Designing an antibody against a restriction-modification control protein

The starting design is an antibody Fv whose heavy chain sits against a largely helical patch of its target, while its light chain reaches across to a strand near the C-terminus. The target is the type II restriction modification transcriptional control protein of Mesomycoplasma ovipneumoniae. All structures and outcomes here are a model's predictions, and none has been checked by experiment.

Target sequence: MKISYKPLWHMLVERKMNKEDLKKASGISSNIVARMGKDESVSLETIVKICTALDCKIEEVVEIIRDTKI

Starting design: VH: EVQLVESGGGLVQPGGSLRLSCAASGFDLGFQFMHWVRQAPGKGLEWVAYIIPNIDFTDYADSVKGRFTISADTSKNTAYLQMNSLRAEDTAVYYCSRDNMQDHGMHGLAYWGQGTLVTVSS VL: DIQMTQSPSSLSASVGDRVTITCRASQATGRRLAWYQQKPGKAPKLLIYAADNLQSGVPSRFSGSGSGTDFTLTISSLQPEDFATYYCQSIRGNYTFGQGTKVEIK

This is the structural model for those sequences.
Amino acid sequence: MKISYKPLWHMLVERKMNKEDLKKASGISSNIVARMGKDESVSLETIVKICTALDCKIEEVVEIIRDTKI
Amino acid sequence: EVQLVESGGGLVQPGGSLRLSCAASGFDLGFQFMHWVRQAPGKGLEWVAYIIPNIDFTDYADSVKGRFTISADTSKNTAYLQMNSLRAEDTAVYYCSRDNMQDHGMHGLAYWGQGTLVTVSS
Amino acid sequence: DIQMTQSPSSLSASVGDRVTITCRASQATGRRLAWYQQKPGKAPKLLIYAADNLQSGVPSRFSGSGSGTDFTLTISSLQPEDFATYYCQSIRGNYTFGQGTKVEIK
Repeated sequence: MKISYKPLWHMLVERKMNKEDLKKASGISSNIVARMGKDESVSLETIVKICTALDCKIEEVVEIIRDTKI
Repeated sequence: EVQLVESGGGLVQPGGSLRLSCAASGFDLGFQFMHWVRQAPGKGLEWVAYIIPNIDFTDYADSVKGRFTISADTSKNTAYLQMNSLRAEDTAVYYCSRDNMQDHGMHGLAYWGQGTLVTVSS
Repeated sequence: DIQMTQSPSSLSASVGDRVTITCRASQATGRRLAWYQQKPGKAPKLLIYAADNLQSGVPSRFSGSGSGTDFTLTISSLQPEDFATYYCQSIRGNYTFGQGTKVEIK
């Protein structure tokens, strides 16, 4: 199981936002943004802050990539 | 009009290096997913890397990770692919491409350059 | 990584035939799948995005279907200019292409 934040990055591009814009809107730290850029896990509270700030759903921020089966 | 023009391909020995350029016009490169895709002679397409210039995130195919570096200079509206430790299997036409920023990232690669040939041979 | 398997690897068909090419993903991509056409010596051309949306400028004889793991590109009435190789691509996870399907006109 791997986490992907590509949905978030696509949304930032669509809204013409950079990393600083995301941090200012959501209140998340530079370290959290860096972890998300490496597809590392973050707290559900972090996801809530992002969804609230961007007025979006969790599936527009994160997706799960499973191991190959079937 | 959107245009992508690749350059910098050529003949290089194994273990050598090349830097490819992708000059973009008709759009601001900073707000895009910019990709490199390659195609070995007579073979299929292989995704290589992307960059999102304004947030400076990158990703790479496992086959090139650690050897290739994608970058962008938004002031020149140009993306780059630095290729180091080149191997014979890196011989391919290299395309730069931009995705079709629609439908929350469910779009494909709508814009392509003409490609630039990289030949890695002794 | 998501692996994409196309079928068939090649086919021959006559002008006017209905052609079907399939693409199977090793895990669900949802609707995040694209189809491309590539003619010899040319860059690929996007045909279908989001599994079933026709890209602007692409003839209506092309259509896509499917969601999840199994996807189909259909050419309803094959034309001489449709001689090309077709690729599917996952837009989920890594951006993996299928191995391609070569369509030859008889």

Antibody residues carry H: or L: for the heavy or light chain, and target residues have no prefix. Numbering is sequential along each chain, without an antibody numbering scheme.

In CDR-H1, H:F31 rests against K16, and H:F33 covers W9, H10 and V13. CDR-H2 gathers H:I52, H:I55 and H:F57 around W9, while CDR-H3 meets H10, V13 and E14. In the light chain, L:R32 and L:R92 form salt bridges with E63, and L:G93 and L:Y95 engage K6. Each trial mutates the parent sequence, meaning the best design so far, and is judged against it.

What happens when H:D99E in CDR-H3 is combined with L:R92F in CDR-L3? The pair ranks higher and enters the parent sequence. The aspartate only grazes H10, whereas glutamate, one carbon longer, hydrogen bonds to it. The phenylalanine lies along E63, I64 and I65, giving up arginine's salt bridge to E63 and its hydrogen bond to the I64 backbone. The links from H:D59 to K6 and from L:D1 to T68 also go. Because the mutations arrive together, neither can be credited alone.

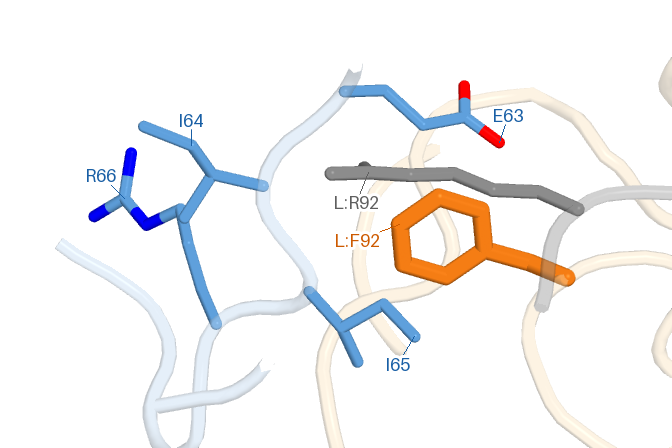
L:R92F beside E63, I64, I65 and R66, with the old side chain gray, the new one orange and target residues blue. Dashes in these pictures mark polar contacts in a single prediction; the text goes by what most predictions agree on, which may be fewer bonds.

How does the shorter, branched side chain of H:M101T fare in CDR-H3? Computed binding goes up, and the mutation is kept. Threonine touches H10 and V13 just as methionine does. The differences lie nearby: H:F31 and H:I52 gain contact with V13, and H:I55 trades W9 for L12, though hydrogen bonds to M17 and K19 are lost. The smaller residue may let its neighbors settle around the helix.

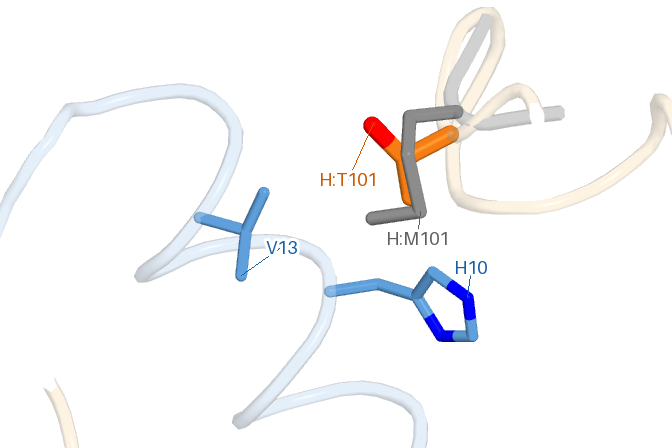
H:M101T with H10 and V13.

What does a proline do in the same loop, as H:M106P? It is disfavored by the calculation, so methionine stays. Methionine has no lasting contact with the target, while proline meets H10, but the backbone hydrogen bond from L:I91 to K6 disappears. Proline restricts the backbone, which may cost more than the added contact returns.

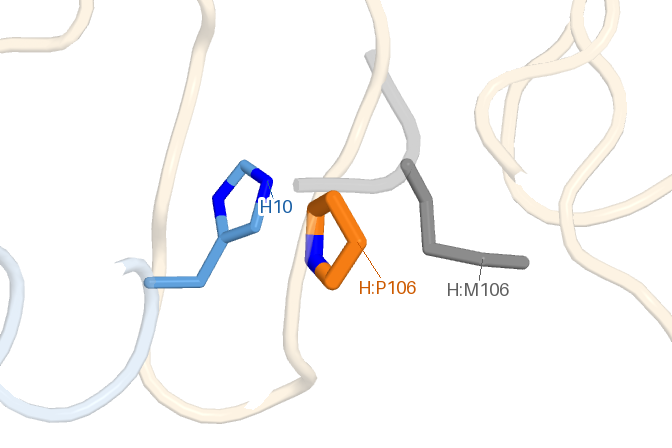
H:M106P next to H10.

Does removing a negative charge from CDR-H1 with H:D28T matter? The rank is about the same, and the parent sequence stands. Neither residue holds a steady contact with the target. The salt bridge between L:R32 and E63 drops out, for no reason the contacts reveal.

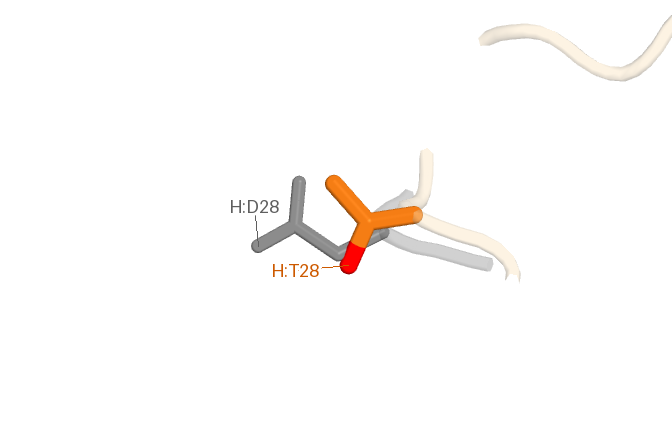
H:D28T, with no target residue near enough to draw.

What about adding a negative charge to that loop with H:F31E? This is predicted to diminish binding and is set aside. Phenylalanine spreads over V13, K16, M17 and N18, whereas glutamate offers only a salt bridge to K16, and H:I52 loses V13 as well. An exposed charge pair competes with water, so it probably cannot replace the ring's broad coverage.

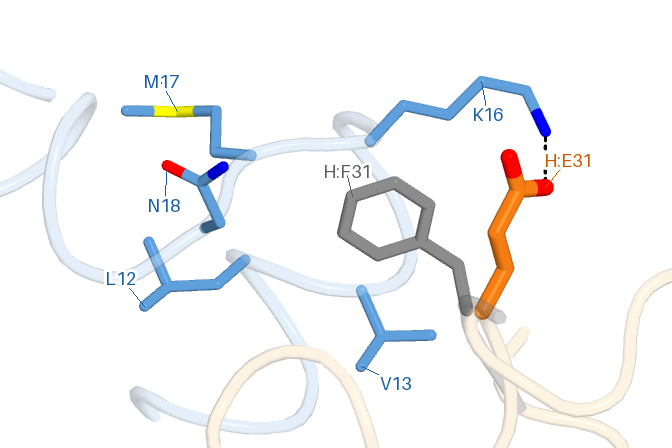
H:F31E among L12, V13, K16, M17 and N18.

Where does a hydrophobic residue in CDR-L1, L:R32I, leave the design? It ranks far lower and is discarded. Arginine pairs with E63, but isoleucine finds no stable partner. The whole antibody shifts on the target, rearranging heavy-chain contacts around V13, which suggests that this position helps set how the binder sits.

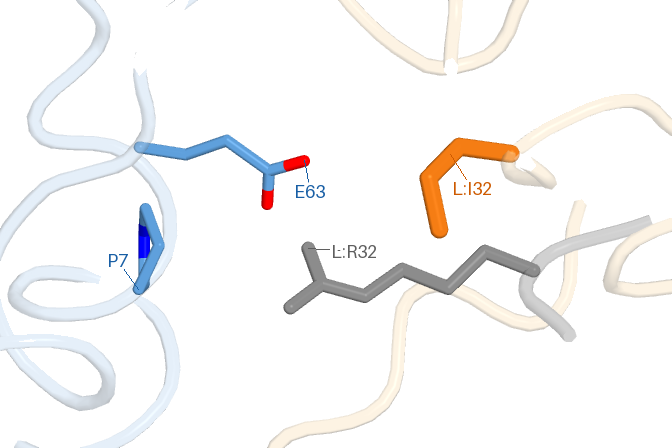
L:R32I with P7 and E63.

And if the same position takes lysine, as L:R32K? The calculation favors it, and it joins the parent sequence. The salt bridge to E63 survives, while L:F92 gains contact with I64, H:E99 presses against H10, and H:I55 makes a backbone hydrogen bond to K19. Taken with the isoleucine result, this points to a preference for positive charge, with lysine's smaller tip perhaps fitting more easily.

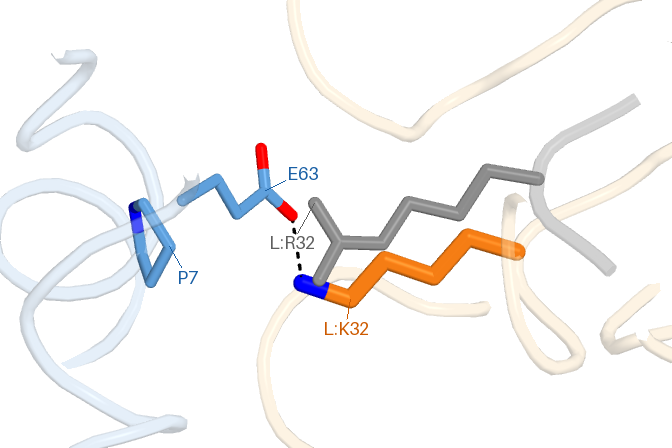
L:R32K with P7 and E63.

What comes of enlarging an aromatic ring in CDR-L3 with L:Y95W? Computed binding goes down, and tyrosine is retained. Tyrosine leans on K6 and hydrogen bonds to H10. Tryptophan touches both but lacks that bond, and H:Y50 loses contact with K6. New hydrogen bonds from CDR-H3 to E14 apparently do not make up the difference.

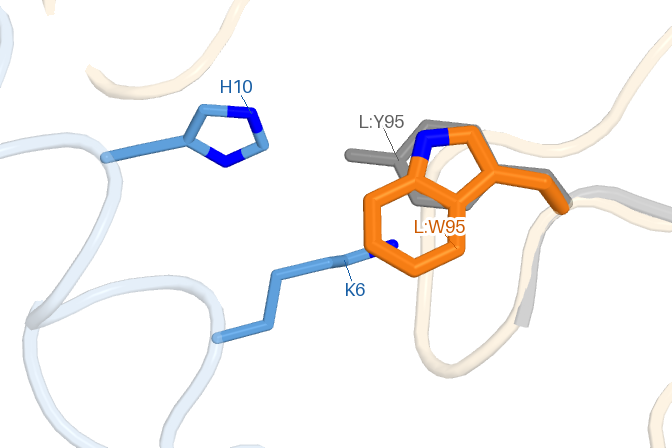
L:Y95W beside K6 and H10.

How do H:F31L and L:Y95F, in CDR-H1 and CDR-L3, perform together? The pair is inferior by the score, and neither is carried forward. Leucine merely brushes V13, where the ring spans V13 and K16 through N18. On the light chain, phenylalanine still meets K6 but has no hydroxyl to bond with H10. Either loss could be responsible, and this trial cannot separate them.

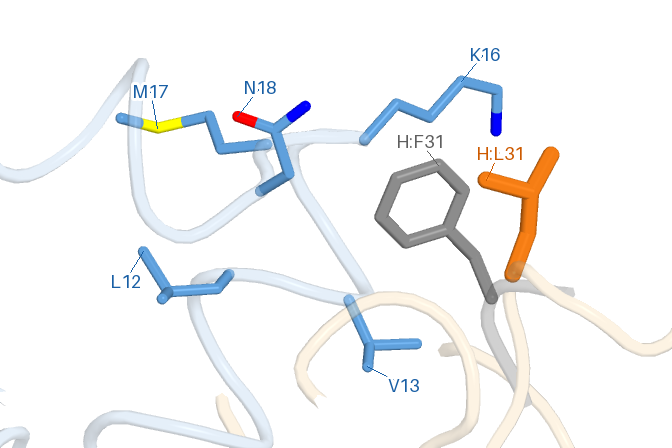
H:F31L among L12, V13, K16, M17 and N18.

What if the CDR-H3 glutamate becomes tryptophan, H:E99W? The design ranks lower, so glutamate remains. Both side chains lie against H10, but only glutamate hydrogen bonds to it. H:F33 and H:Y50 also lose touch with K6, so the bulky ring may disturb its neighbors as well as remove a polar partner for the histidine.

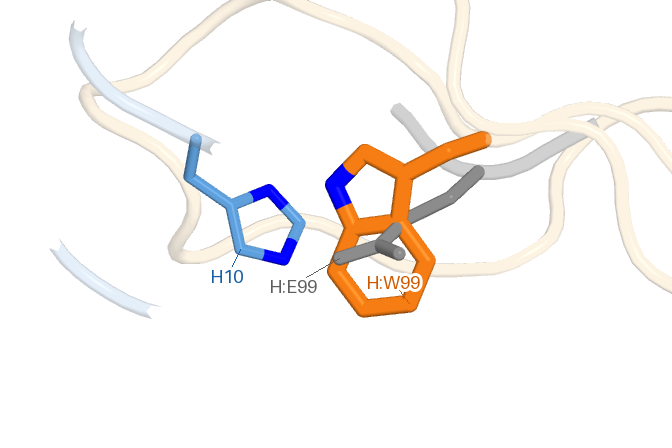
H:E99W next to H10.

How does a positive charge sit in CDR-L3, as L:Y95K? Computed binding falls sharply, and the mutation is dropped. Tyrosine's contact with K6 and its bond to H10 give way to a lysine close to K6, where the like charges probably repel. Every replacement tried here loses the H10 hydrogen bond, which supports the inference that tyrosine's hydroxyl matters.

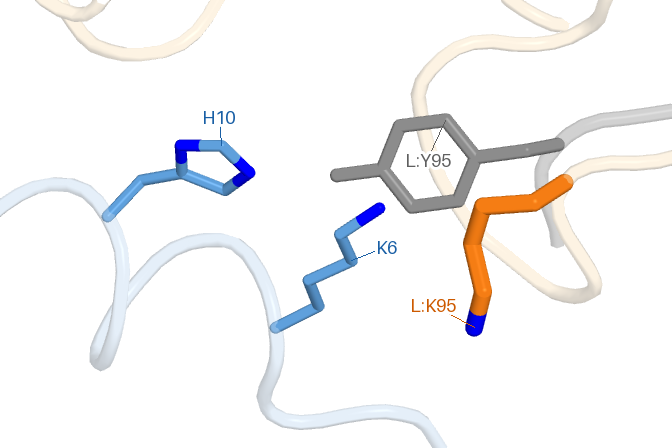
L:Y95K beside K6 and H10.

What is the effect of trimming a methyl group from CDR-H3 with H:T101S? The calculation is essentially indifferent, and threonine stays. Serine only skims H10, V13 and E14, where threonine sits firmly against H10 and V13. Threonine's advantage over methionine may therefore owe more to small size than to its own contacts.

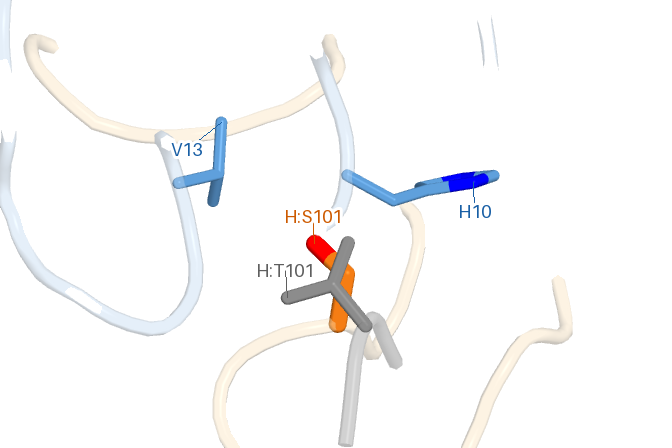
H:T101S with H10 and V13.

What follows when the CDR-L3 glycine acquires a side chain, L:G93T? The change is strongly disfavored by the calculation and is not kept. Glycine's backbone hydrogen bonds to K6 and E63, whereas threonine loses those bonds and scarcely reaches K6. Heavy-chain contacts rearrange too. Glycine probably permits a close approach or a backbone shape that a branched residue cannot match.

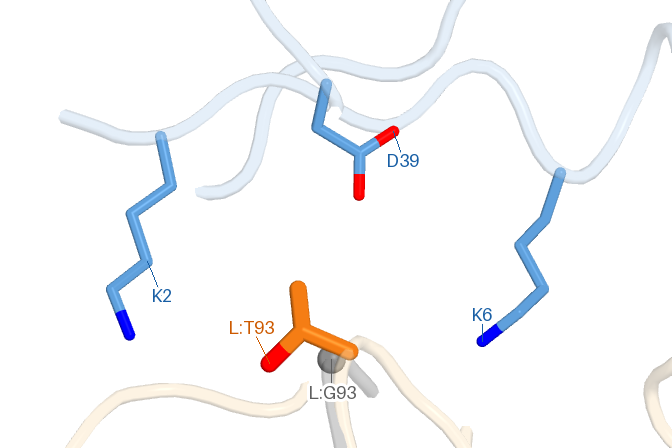
L:G93T near K2, K6 and D39, with the old binder laid onto the new pose.

And what of its neighbor, with L:N94H? Predicted binding is about level, leaving the parent sequence as it is. Asparagine has only glancing contact with K6 and I65, and histidine has none that persists. L:F92 picks up I65 while L:D1 loses a salt bridge to K2. Adjacent positions in a loop can differ greatly in what they tolerate.

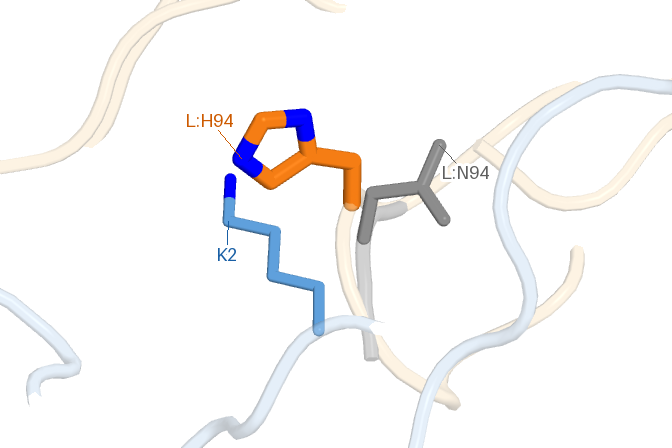
L:N94H with K2.

What happens when a CDR-H2 ring gives way to an acid, H:F57E? The result is superior by the score and becomes the parent sequence. Phenylalanine lies against W9, K19 and G37. Glutamate gives up G37 but still rests on W9 and K19, adding a hydrogen bond to the former and a salt bridge to the latter. The same substitution at H:F31 sacrifices packing for a charge pair, while here much of the packing survives, which may explain the opposite outcomes.

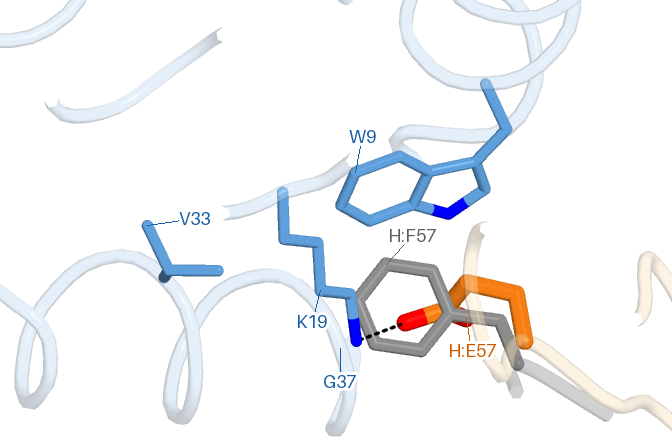
H:F57E among W9, K19, V33 and G37.

Does making CDR-H3 more hydrophobic with H:Q102I change anything? The design ranks about even with the parent sequence, which keeps its glutamine. Both residues only graze E14, and although H:F31 regains N18, the mutated position seems too peripheral to matter much.

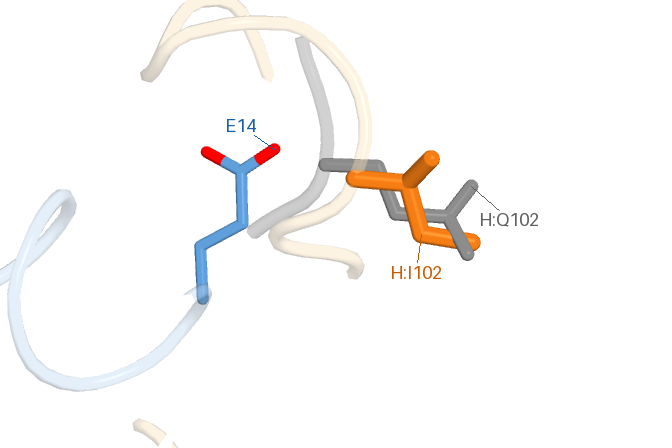
H:Q102I next to E14.

How does the larger side chain of H:I55Y do in CDR-H2? It is predicted to diminish binding, so isoleucine stays. Isoleucine touches L12, V13 and K19. Tyrosine keeps these, adds W9, M17 and N18, and hydrogen bonds to the backbone of V13 and M17. However, H:E57 loses its hydrogen bond to W9. That loss or crowding could be the cost, but the contacts alone do not explain the result.

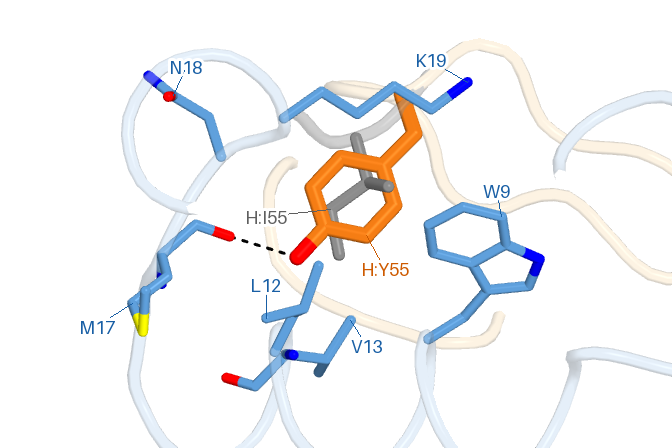
H:I55Y among W9, L12, V13, M17, N18 and K19.

What does shrinking a CDR-H1 aromatic with H:F33V do? Computed binding hardly moves, and the mutation is not adopted. Phenylalanine reaches K6, W9, H10 and V13, while valine keeps only H10. New contacts from H:I55 to W9 and from H:H104 to M11 may compensate, though the contacts give no firm explanation.

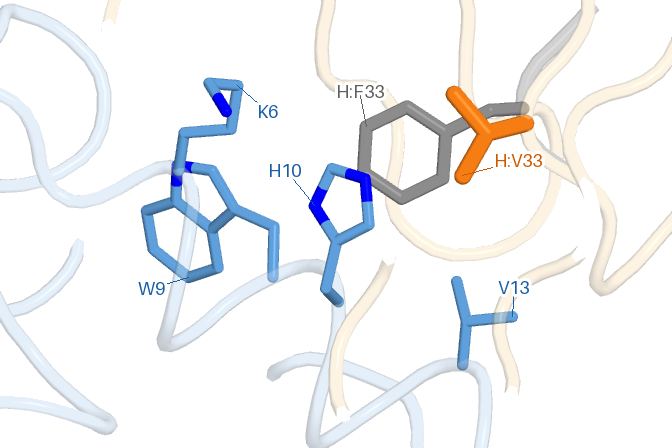
H:F33V with K6, W9, H10 and V13.

The best design overall carries H:F57E, H:D99E, H:M101T, L:R32K and L:R92F. It ranks far higher than the starting design, and its interface is predicted with confidence.

Final design: VH: EVQLVESGGGLVQPGGSLRLSCAASGFDLGFQFMHWVRQAPGKGLEWVAYIIPNIDETDYADSVKGRFTISADTSKNTAYLQMNSLRAEDTAVYYCSRENTQDHGMHGLAYWGQGTLVTVSS VL: DIQMTQSPSSLSASVGDRVTITCRASQATGRKLAWYQQKPGKAPKLLIYAADNLQSGVPSRFSGSGSGTDFTLTISSLQPEDFATYYCQSIFGNYTFGQGTKVEIK

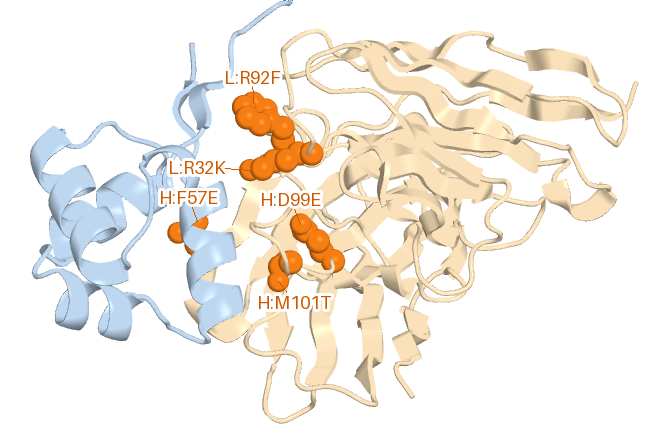
The whole final complex, with the target pale blue, the binder pale orange and the side chains that differ from the start as orange spheres.

So what does this target want from a binder? The predictions favor hydrophobic cover along the helix bearing W9 and V13 and the loop after it, supplied by H:F31, H:F33, H:I52 and H:I55. Within that group, phenylalanine is preferred to glutamate at H:31 and isoleucine to tyrosine at H:55, while H:33 tolerates valine. They also favor polar partners that pack as they bond: glutamate at H:57 for W9 and K19, and tyrosine at L:95 for K6 and H10. Glutamate at H:99 serves H10 similarly, although its gain over aspartate is never separated from that of L:R92F. A small residue, threonine or serine, suits H:101.

Opposite E63, the predictions favor a positive charge at L:32, with lysine ahead of arginine, and glycine at L:93 to keep the backbone bonds to K6 and E63. The substitutions tried at H:28, H:102 and L:94 make little difference. The changes most strongly disfavored are isoleucine at L:32, a branched side chain at L:93 and a positive charge beside K6 at L:95. Tryptophan at H:99 or L:95 and proline at H:106 are also best avoided, since in these models added contact tends not to repay the loss of a well-placed hydrogen bond.